# A two-helix minibinder against an ANTAR domain-containing protein

A glycine, the one amino acid without a side chain, sits in a target helix just where the binder lays down a tryptophan. The target is an ANTAR domain-containing protein from Paraburkholderia, possibly a single domain of it, and the binder has 64 residues. Every structure and outcome here is predicted by a model, not measured in an experiment.

Target: MTEKTANRRVTKSSQCKATRSLIESRYALELARGSSVIASALTQSSLMQAVGEALSAFVANHGTEDLDVFVLVLGERLIQRDRADAAEMIGNWRPVGSRQS

Starting binder: PTKARKLRWVAKRERRAERIFRRRLRALERNGGSAEEFADQLALKREITRRLRRLRRRVEASPD

In silico complex, binder last:
């Protein structure tokens, strides 16, 4: 394992880094707005509304293809904000007329 | 307590992430996805899995 092999891995790592950056960049507005609104919810009812609004807005703007990835990253942010209750709720949310399996 | 709840969430999401990417890769295979598309999904899976593992370590190290 030489430095030349490490340089090749650095190149592949740069492409992986770009892929990760694209996801955070692509959904930045939805992540920022969703985490802020959800974290501000003080009651179970307002939490359910905030979750529904944030995820419905994501689906309206981007479809369902990346919803599963969006929920993972949003949930990570909510866990870091000490909102495990919210992180659980977004994982159980389903768009109207669709199935998660 | 809150720490246990966070750890349960991470464990569930680690398992769900495996299922999600298995389905995505099957769909790419079925639809004739390019090698570049497969590589992108595998890279994304690795990044998500690493983020969840890192989150688990942070939660385990946190107070409470």
């Amino acid at each position: 394992m030489t430095e030349k092999t490490a340089n090749r891995r650095v190149t592949k790592s740069s492409q992986c880094k770009a892929t990760r950056s694209l996801i955070e960049s692509r959904y930045a507005l939805e992540l920022a707005r969703g985490s802020s609104v959800i974290a501000s919810a003080l009651t179970q009812s307002s939490l359910m509304q905030a979750v529904g609004e944030a995820l419905s807005a994501f689906v309206a703007n981007h479809g369902t293809e990346d919803l599963d990835v969006f929920v993972l990253v949003l949930g990570e942010r909510l866990i870091q904000r000490d909102r495990a209750d919210a992180a659980e709720m977004i994982g159980n949310w389903r768009p109207v007329g669709s199935r998660q399996s | 307590p809150t720490k246990a709840r966070k750890l349960r969430w991470v464990a569930k999401r680690e398992r769900r992430a495996e299922r999600i990417f298995r389905r995505r890769l099957r769909a790419l295979e079925r639809n004739g996805g390019s090698a570049e598309e497969f590589a992108d999904q595998l890279a994304l899976k690795r990044e998500i899995t690493r983020r969840l593992r890192r989150l688990r370590r942070r939660v385990e190290a946190s107070p409470d």

Each round mutates the best binder so far, called the reference, and is compared with it. Mutated residues always belong to the binder, and the partners they touch to the target.

## The charged and aromatic contacts

What does Arg5Lys do on the first helix, where the arginine rests against the target's Ala84, Asp85 and Glu88 and forms a salt bridge with Glu88? It is predicted to weaken binding. The variant cannot be placed reliably. Lysine keeps the charge, so arginine's reach or broad guanidinium group may matter.

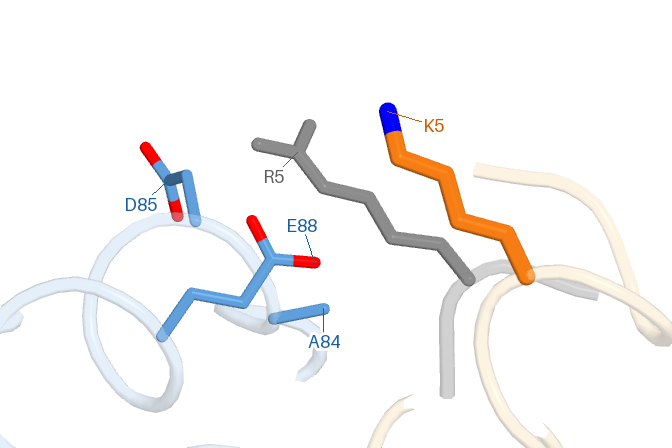
Arg5Lys laid onto the earlier pose near Ala84, Asp85 and Glu88, with the old side chain gray, the new orange and target residues blue. Dashes in these pictures mark polar contacts in a single prediction; the text counts only contacts that most of the models share.

How does Arg24Trp fare, farther along that helix? The arginine forms salt bridges with the target's Asp66 and Asp68 and hydrogen-bonds to the backbone of Glu65. Predicted binding weakens sharply. No dependable pose emerges, plausibly because a neutral ring cannot complement this acidic patch.

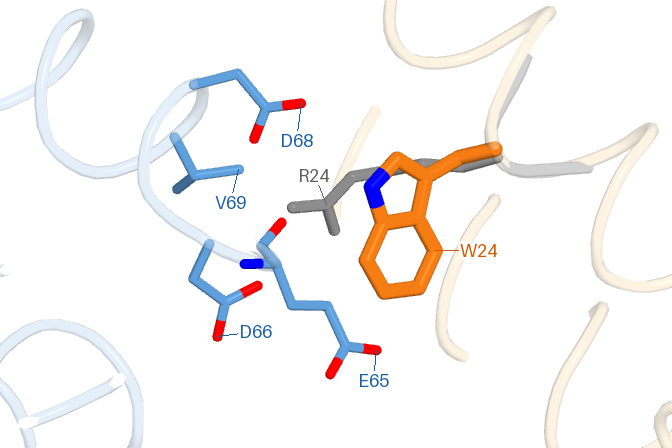
Arg24Trp laid onto the earlier pose near Glu65, Asp66 and Asp68.

What about Arg16Lys/Arg24Glu, which alters that same arginine and another with no lasting target contact? The pair is predicted to weaken binding greatly. The pose is uncertain. Repulsion between Glu24 and the target's aspartates is a reasonable suspicion, but this round cannot separate the mutations.

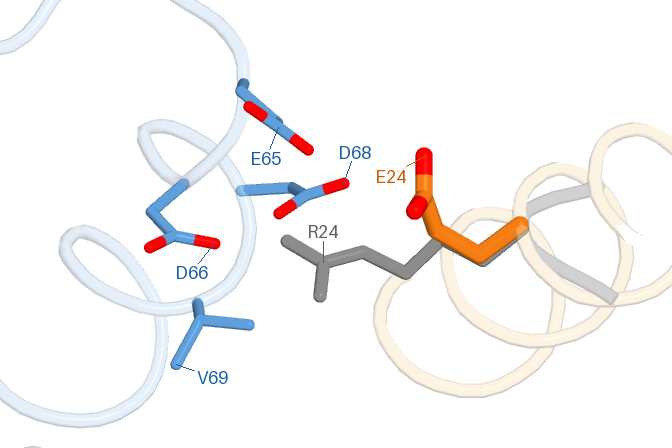
Arg24Glu laid onto the earlier pose near Glu65, Asp66 and Asp68.

What follows from Trp9Tyr? The tryptophan covers the target's Gly75, Glu76, Ile79, Ala87 and Glu88, and hydrogen-bonds to the backbone of Ala87. The model predicts weaker binding. It finds no trustworthy placement; tyrosine may be a poor stand-in for the broad indole and its NH donor.

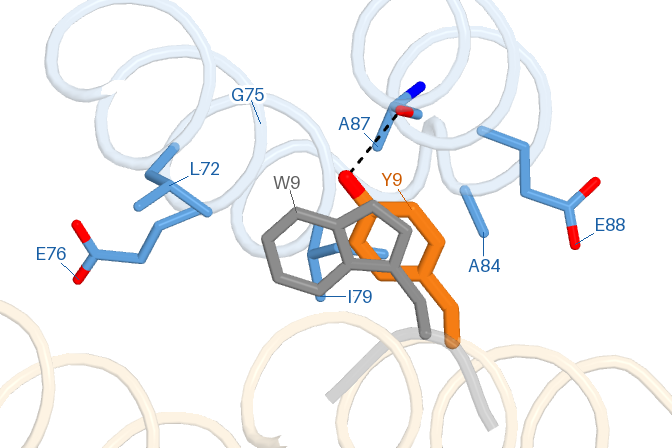
Trp9Tyr beside Gly75, Ile79 and Ala87.

And Leu55Tyr, on the second helix, where leucine lies against the target's Glu76 and Ile79? Binding is expected to weaken. The binder's position is unresolved, and a rigid, longer ring may simply fit this spot badly.

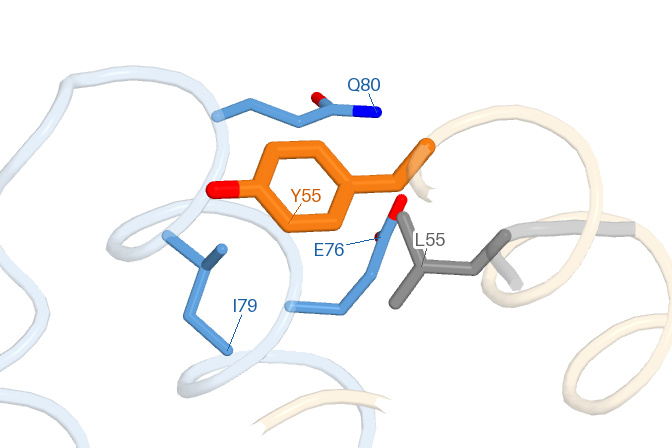
Leu55Tyr beside Glu76, Ile79 and Gln80.

## The first helix, on and off the contact face

What does Arg16Lys do alone, at a position without a regular partner? It is predicted to strengthen binding and becomes the reference. Lysine has no regular partner either, so contacts do not explain the gain. The result does point to Arg24Glu as the cause of the earlier pair's loss.

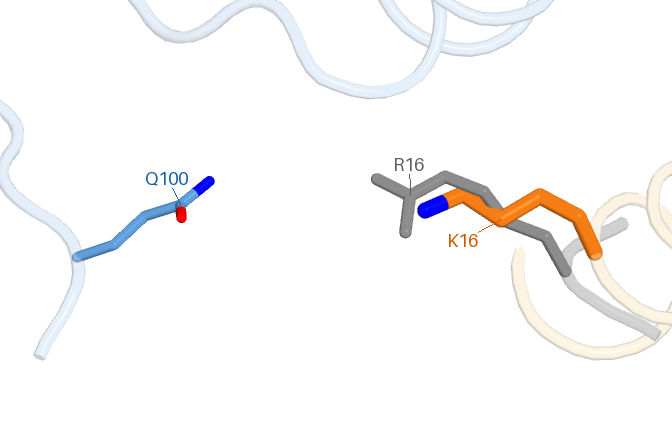
Arg16Lys with the target's Gln100.

How does the new reference take Arg5Lys/Lys6Phe? Arg5 touches the target's Ala84 and Asp85 and pairs with Glu88, while Lys6 lies along Ile79 and pairs with Asp82. Predicted binding is much weaker. No reliable pose remains. Phenylalanine cannot form a salt bridge, but Arg5Lys was already unfavorable alone, so the share due to Lys6Phe is unknown.

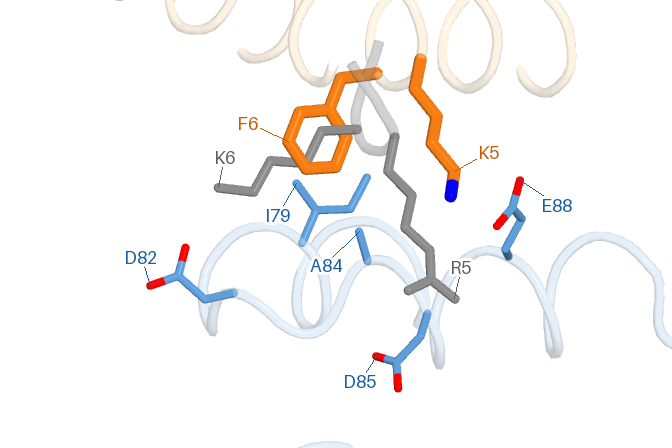
Arg5Lys/Lys6Phe beside Ile79, Asp82 and Glu88.

What comes of Glu29Arg, a charge reversal at a residue that stays clear of the target? Predicted binding is essentially unchanged, and the reference stays. The arginine also finds no partner, which probably explains the indifference, although the binder's Ile48 now meets the target's Val69.

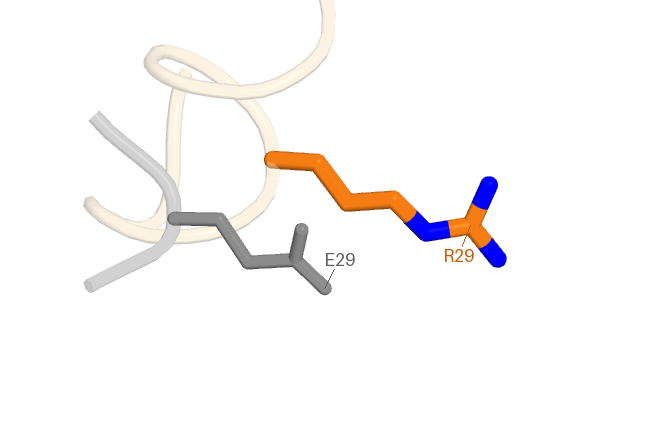
Glu29Arg, with no target residue close enough to draw.

What happens with Arg24Gly, where the arginine holds the target's Glu65 backbone, Asp66 and Asp68, and now also touches Val69? A large weakening of binding is predicted. The pose becomes unreliable. Glycine offers the acidic patch no side chain and may also loosen the helix.

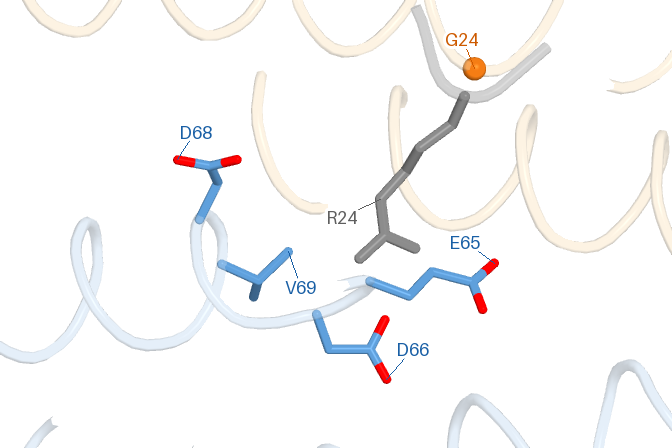
Arg24Gly beside Glu65, Asp66, Asp68 and Val69.

## The second helix and the middle of the site

What is the effect of Glu36Ala/Asp40Glu, at second-helix positions that make no consistent contact? Together they are predicted to strengthen binding, and both pass into the reference. Ala36 stays out of contact, but Glu40 forms a salt bridge with the target's Arg26. The binder's Leu44 also gains Leu22 and Val69, and its Glu47 gains Ser21. Glutamate's extra methylene may supply the reach, and both mutations should favor a helix, but neither is tested alone.

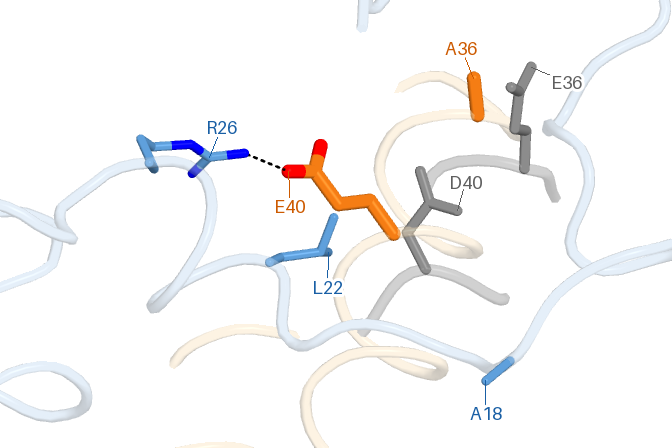
Glu36Ala/Asp40Glu with Ala18, Leu22 and Arg26.

How about Ile48Leu, where isoleucine only grazes the target's Leu72 and Val73? The model sees little change in binding, so isoleucine stays. Leu48 meets Val69 and the binder's Leu52 reaches Leu72, while its Phe21 loses Val69. This looks like an even exchange of hydrophobic contacts.

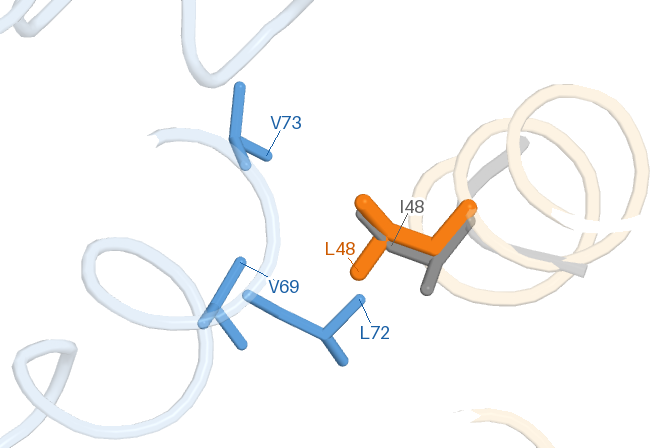
Ile48Leu beside Val69, Leu72 and Val73.

What does Arg13Asn do, back on the first helix, where arginine leans on the target's Leu72? Stronger binding is predicted, and the mutation joins the reference. Asparagine touches the same leucine, so the contacts leave the gain unexplained. Perhaps a short neutral side chain sits more easily by this hydrophobic residue than a long charged one.

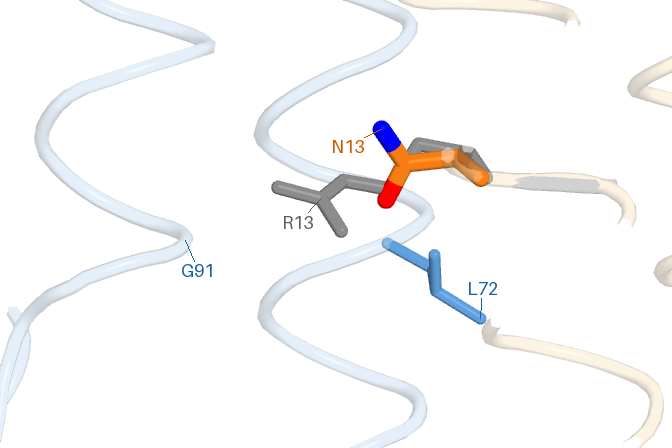
Arg13Asn with Leu72 and Gly91.

## The acidic loop and the Glu76–Ile79 surface

Where does Arg24Gln lead, given the arginine's bonds to the target's Glu65 backbone, Asp66 and Asp68? It is predicted to weaken binding. Glutamine merely brushes Glu65 and Val69. As with tryptophan and glycine, the missing positive charge is a likely cause; polarity alone seems insufficient.

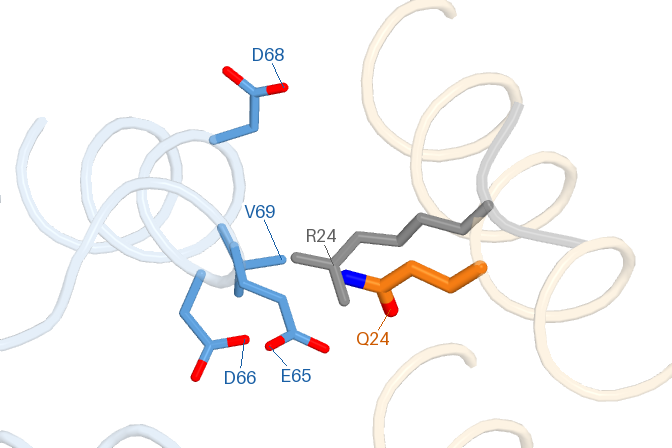
Arg24Gln beside Glu65, Asp66, Asp68 and Val69.

And Val59Ile, late in the second helix, where valine skims the target's Ile79? Predicted binding holds about level, and valine is kept. Isoleucine makes the same glancing contact, suggesting that the position is too peripheral for an extra carbon to matter.

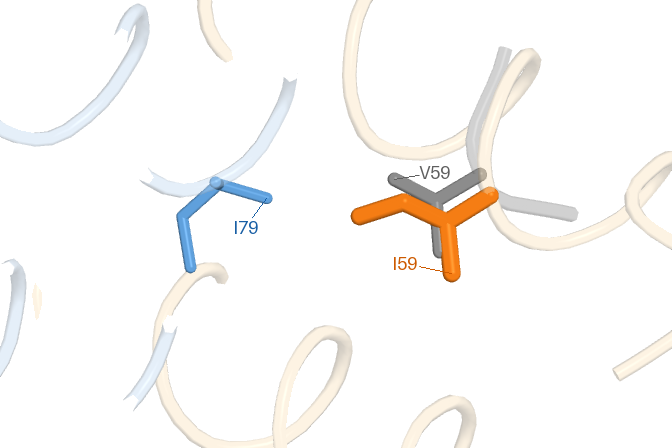
Val59Ile beside Ile79.

What happens with Arg51Glu, where arginine lies against the target's Glu24 and Glu76 and forms salt bridges with both? Binding is predicted to stay about the same, so the reference is unchanged. Glu51 hardly reaches Glu76 and the bridges vanish, but the binder's Glu47, Ile48 and Leu52 pick up Arg20, Val69 and Glu76, respectively. These contacts may compensate, or the bridges may have contributed little. A salt bridge in a structure does not establish its worth.

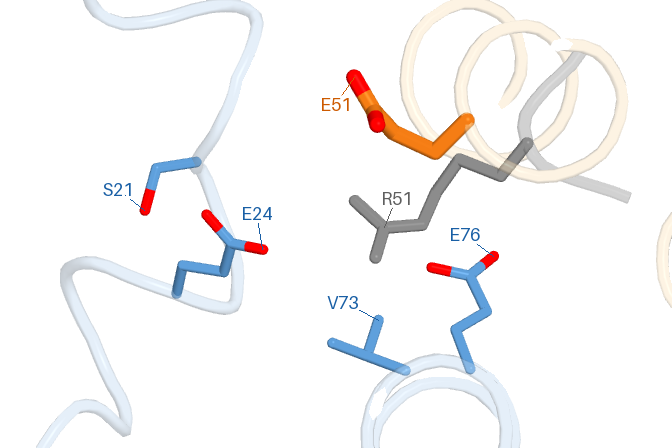
Arg51Glu beside Glu24 and Glu76.

How does the same reversal play out as Arg24Glu alone, where arginine engages the target's Glu65 backbone, Asp66 and Asp68? The prediction is weaker binding. Glutamate finds no lasting partner, and the binder's Ile20 loses Leu72, though its Ile48 gains Val69. Repulsion may contribute, but what every replacement here shares is the loss of arginine's positive guanidinium group.

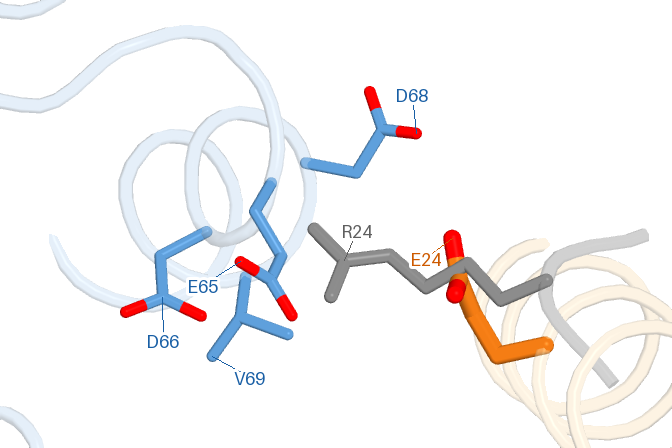
Arg24Glu beside Glu65, Asp66 and Asp68.

## The first helix from Ile79 to Asp68

What does Trp9Tyr do in the present reference, where tryptophan still spans the target's Gly75, Glu76, Ile79, Ala87 and Glu88? Once again it is predicted to weaken binding. This time the contacts can be read: tyrosine keeps Gly75, Ile79, Ala87 and Glu88, but loses Glu76 and the hydrogen bond to Ala87's backbone. The indole's width and its donor may both count.

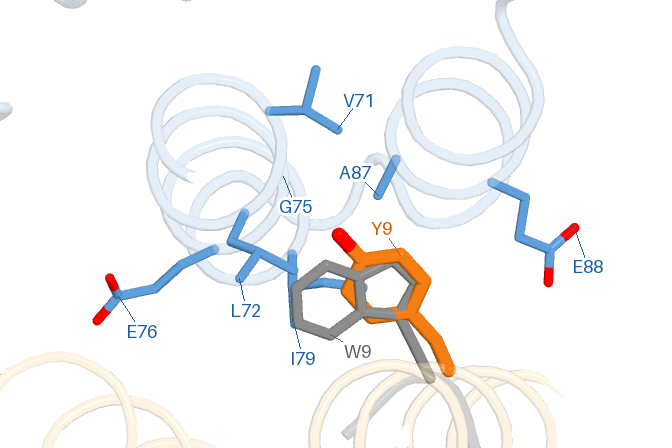
Trp9Tyr beside Gly75, Glu76, Ile79 and Ala87.

What of Ile20Ala, where isoleucine sits against the target's Asp68 and Leu72? It makes no clear difference to predicted binding and is not carried forward. Alanine retains only a faint touch on Asp68, so the isoleucine's packing apparently adds little.

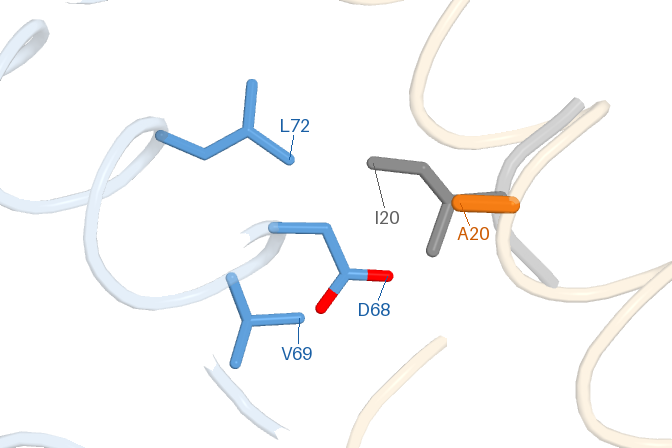
Ile20Ala beside Asp68 and Leu72.

And Lys6Arg, where lysine lies against the target's Ile79 and Asp82 and forms a salt bridge with the latter? Expected binding is much as before, and lysine stays. Arginine preserves the Ile79 contact and the bridge, while the binder's Thr2 gains a hydrogen bond to Asp82. Either positive side chain seems to serve.

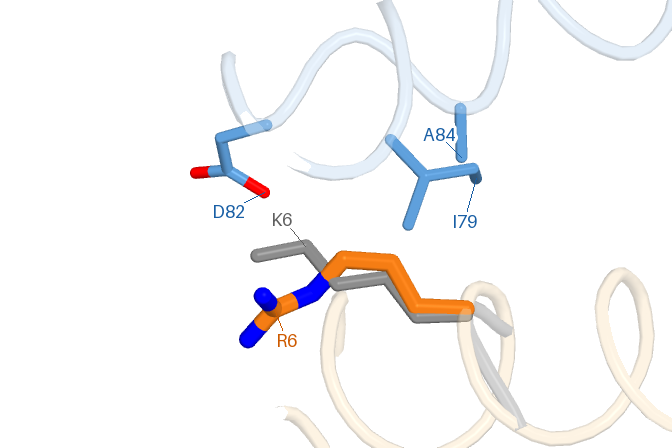
Lys6Arg beside Ile79 and Asp82, with the old binder laid onto the new pose.

## The whole interface

The best design carries Arg13Asn/Arg16Lys/Glu36Ala/Asp40Glu. It is predicted to bind far more strongly than the starting binder, and its interface is modelled with confidence.

Final binder: PTKARKLRWVAKNERKAERIFRRRLRALERNGGSAAEFAEQLALKREITRRLRRLRRRVEASPD

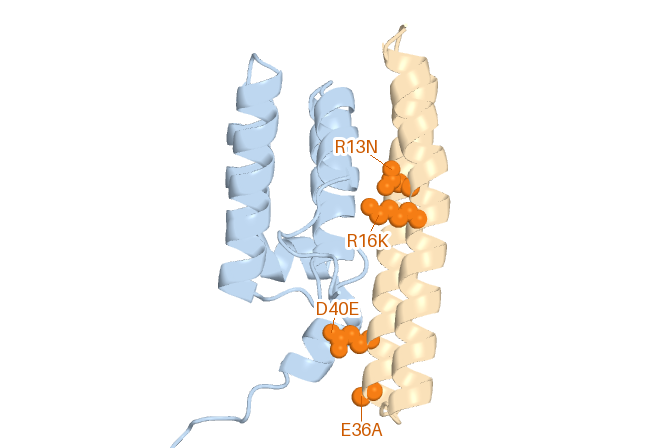
The final complex, with the target pale blue, the binder pale orange and side chains that differ from the start as orange spheres.

What does this target want from a binder? On the first helix, the predictions favor arginine at position 24 for the acidic patch of Glu65, Asp66 and Asp68, tryptophan at 9 to cover Gly75 and bond to Ala87's backbone, and arginine at 5 for Glu88. Position 6 accepts lysine or arginine opposite Asp82. Asparagine at 13 and lysine at 16 are preferred to arginine, for reasons the contacts do not reveal.

On the second helix, the predictions favor leucine over tyrosine at 55, against the target's Glu76 and Ile79, and glutamate at 40, facing Arg26, together with alanine at 36. In the final model, the binder's Leu44 also rests on Ile23, and its Glu47 hydrogen-bonds to Ser21 and the backbone of Leu22. Binder positions 20, 29, 48, 51 and 59 tolerate the mutations tried.

The predictions argue against a neutral or acidic residue at 24, and against assuming that similar side chains are interchangeable: lysine at 5 and tyrosine at 9 preserve charge and aromatic character, yet each weakens predicted binding.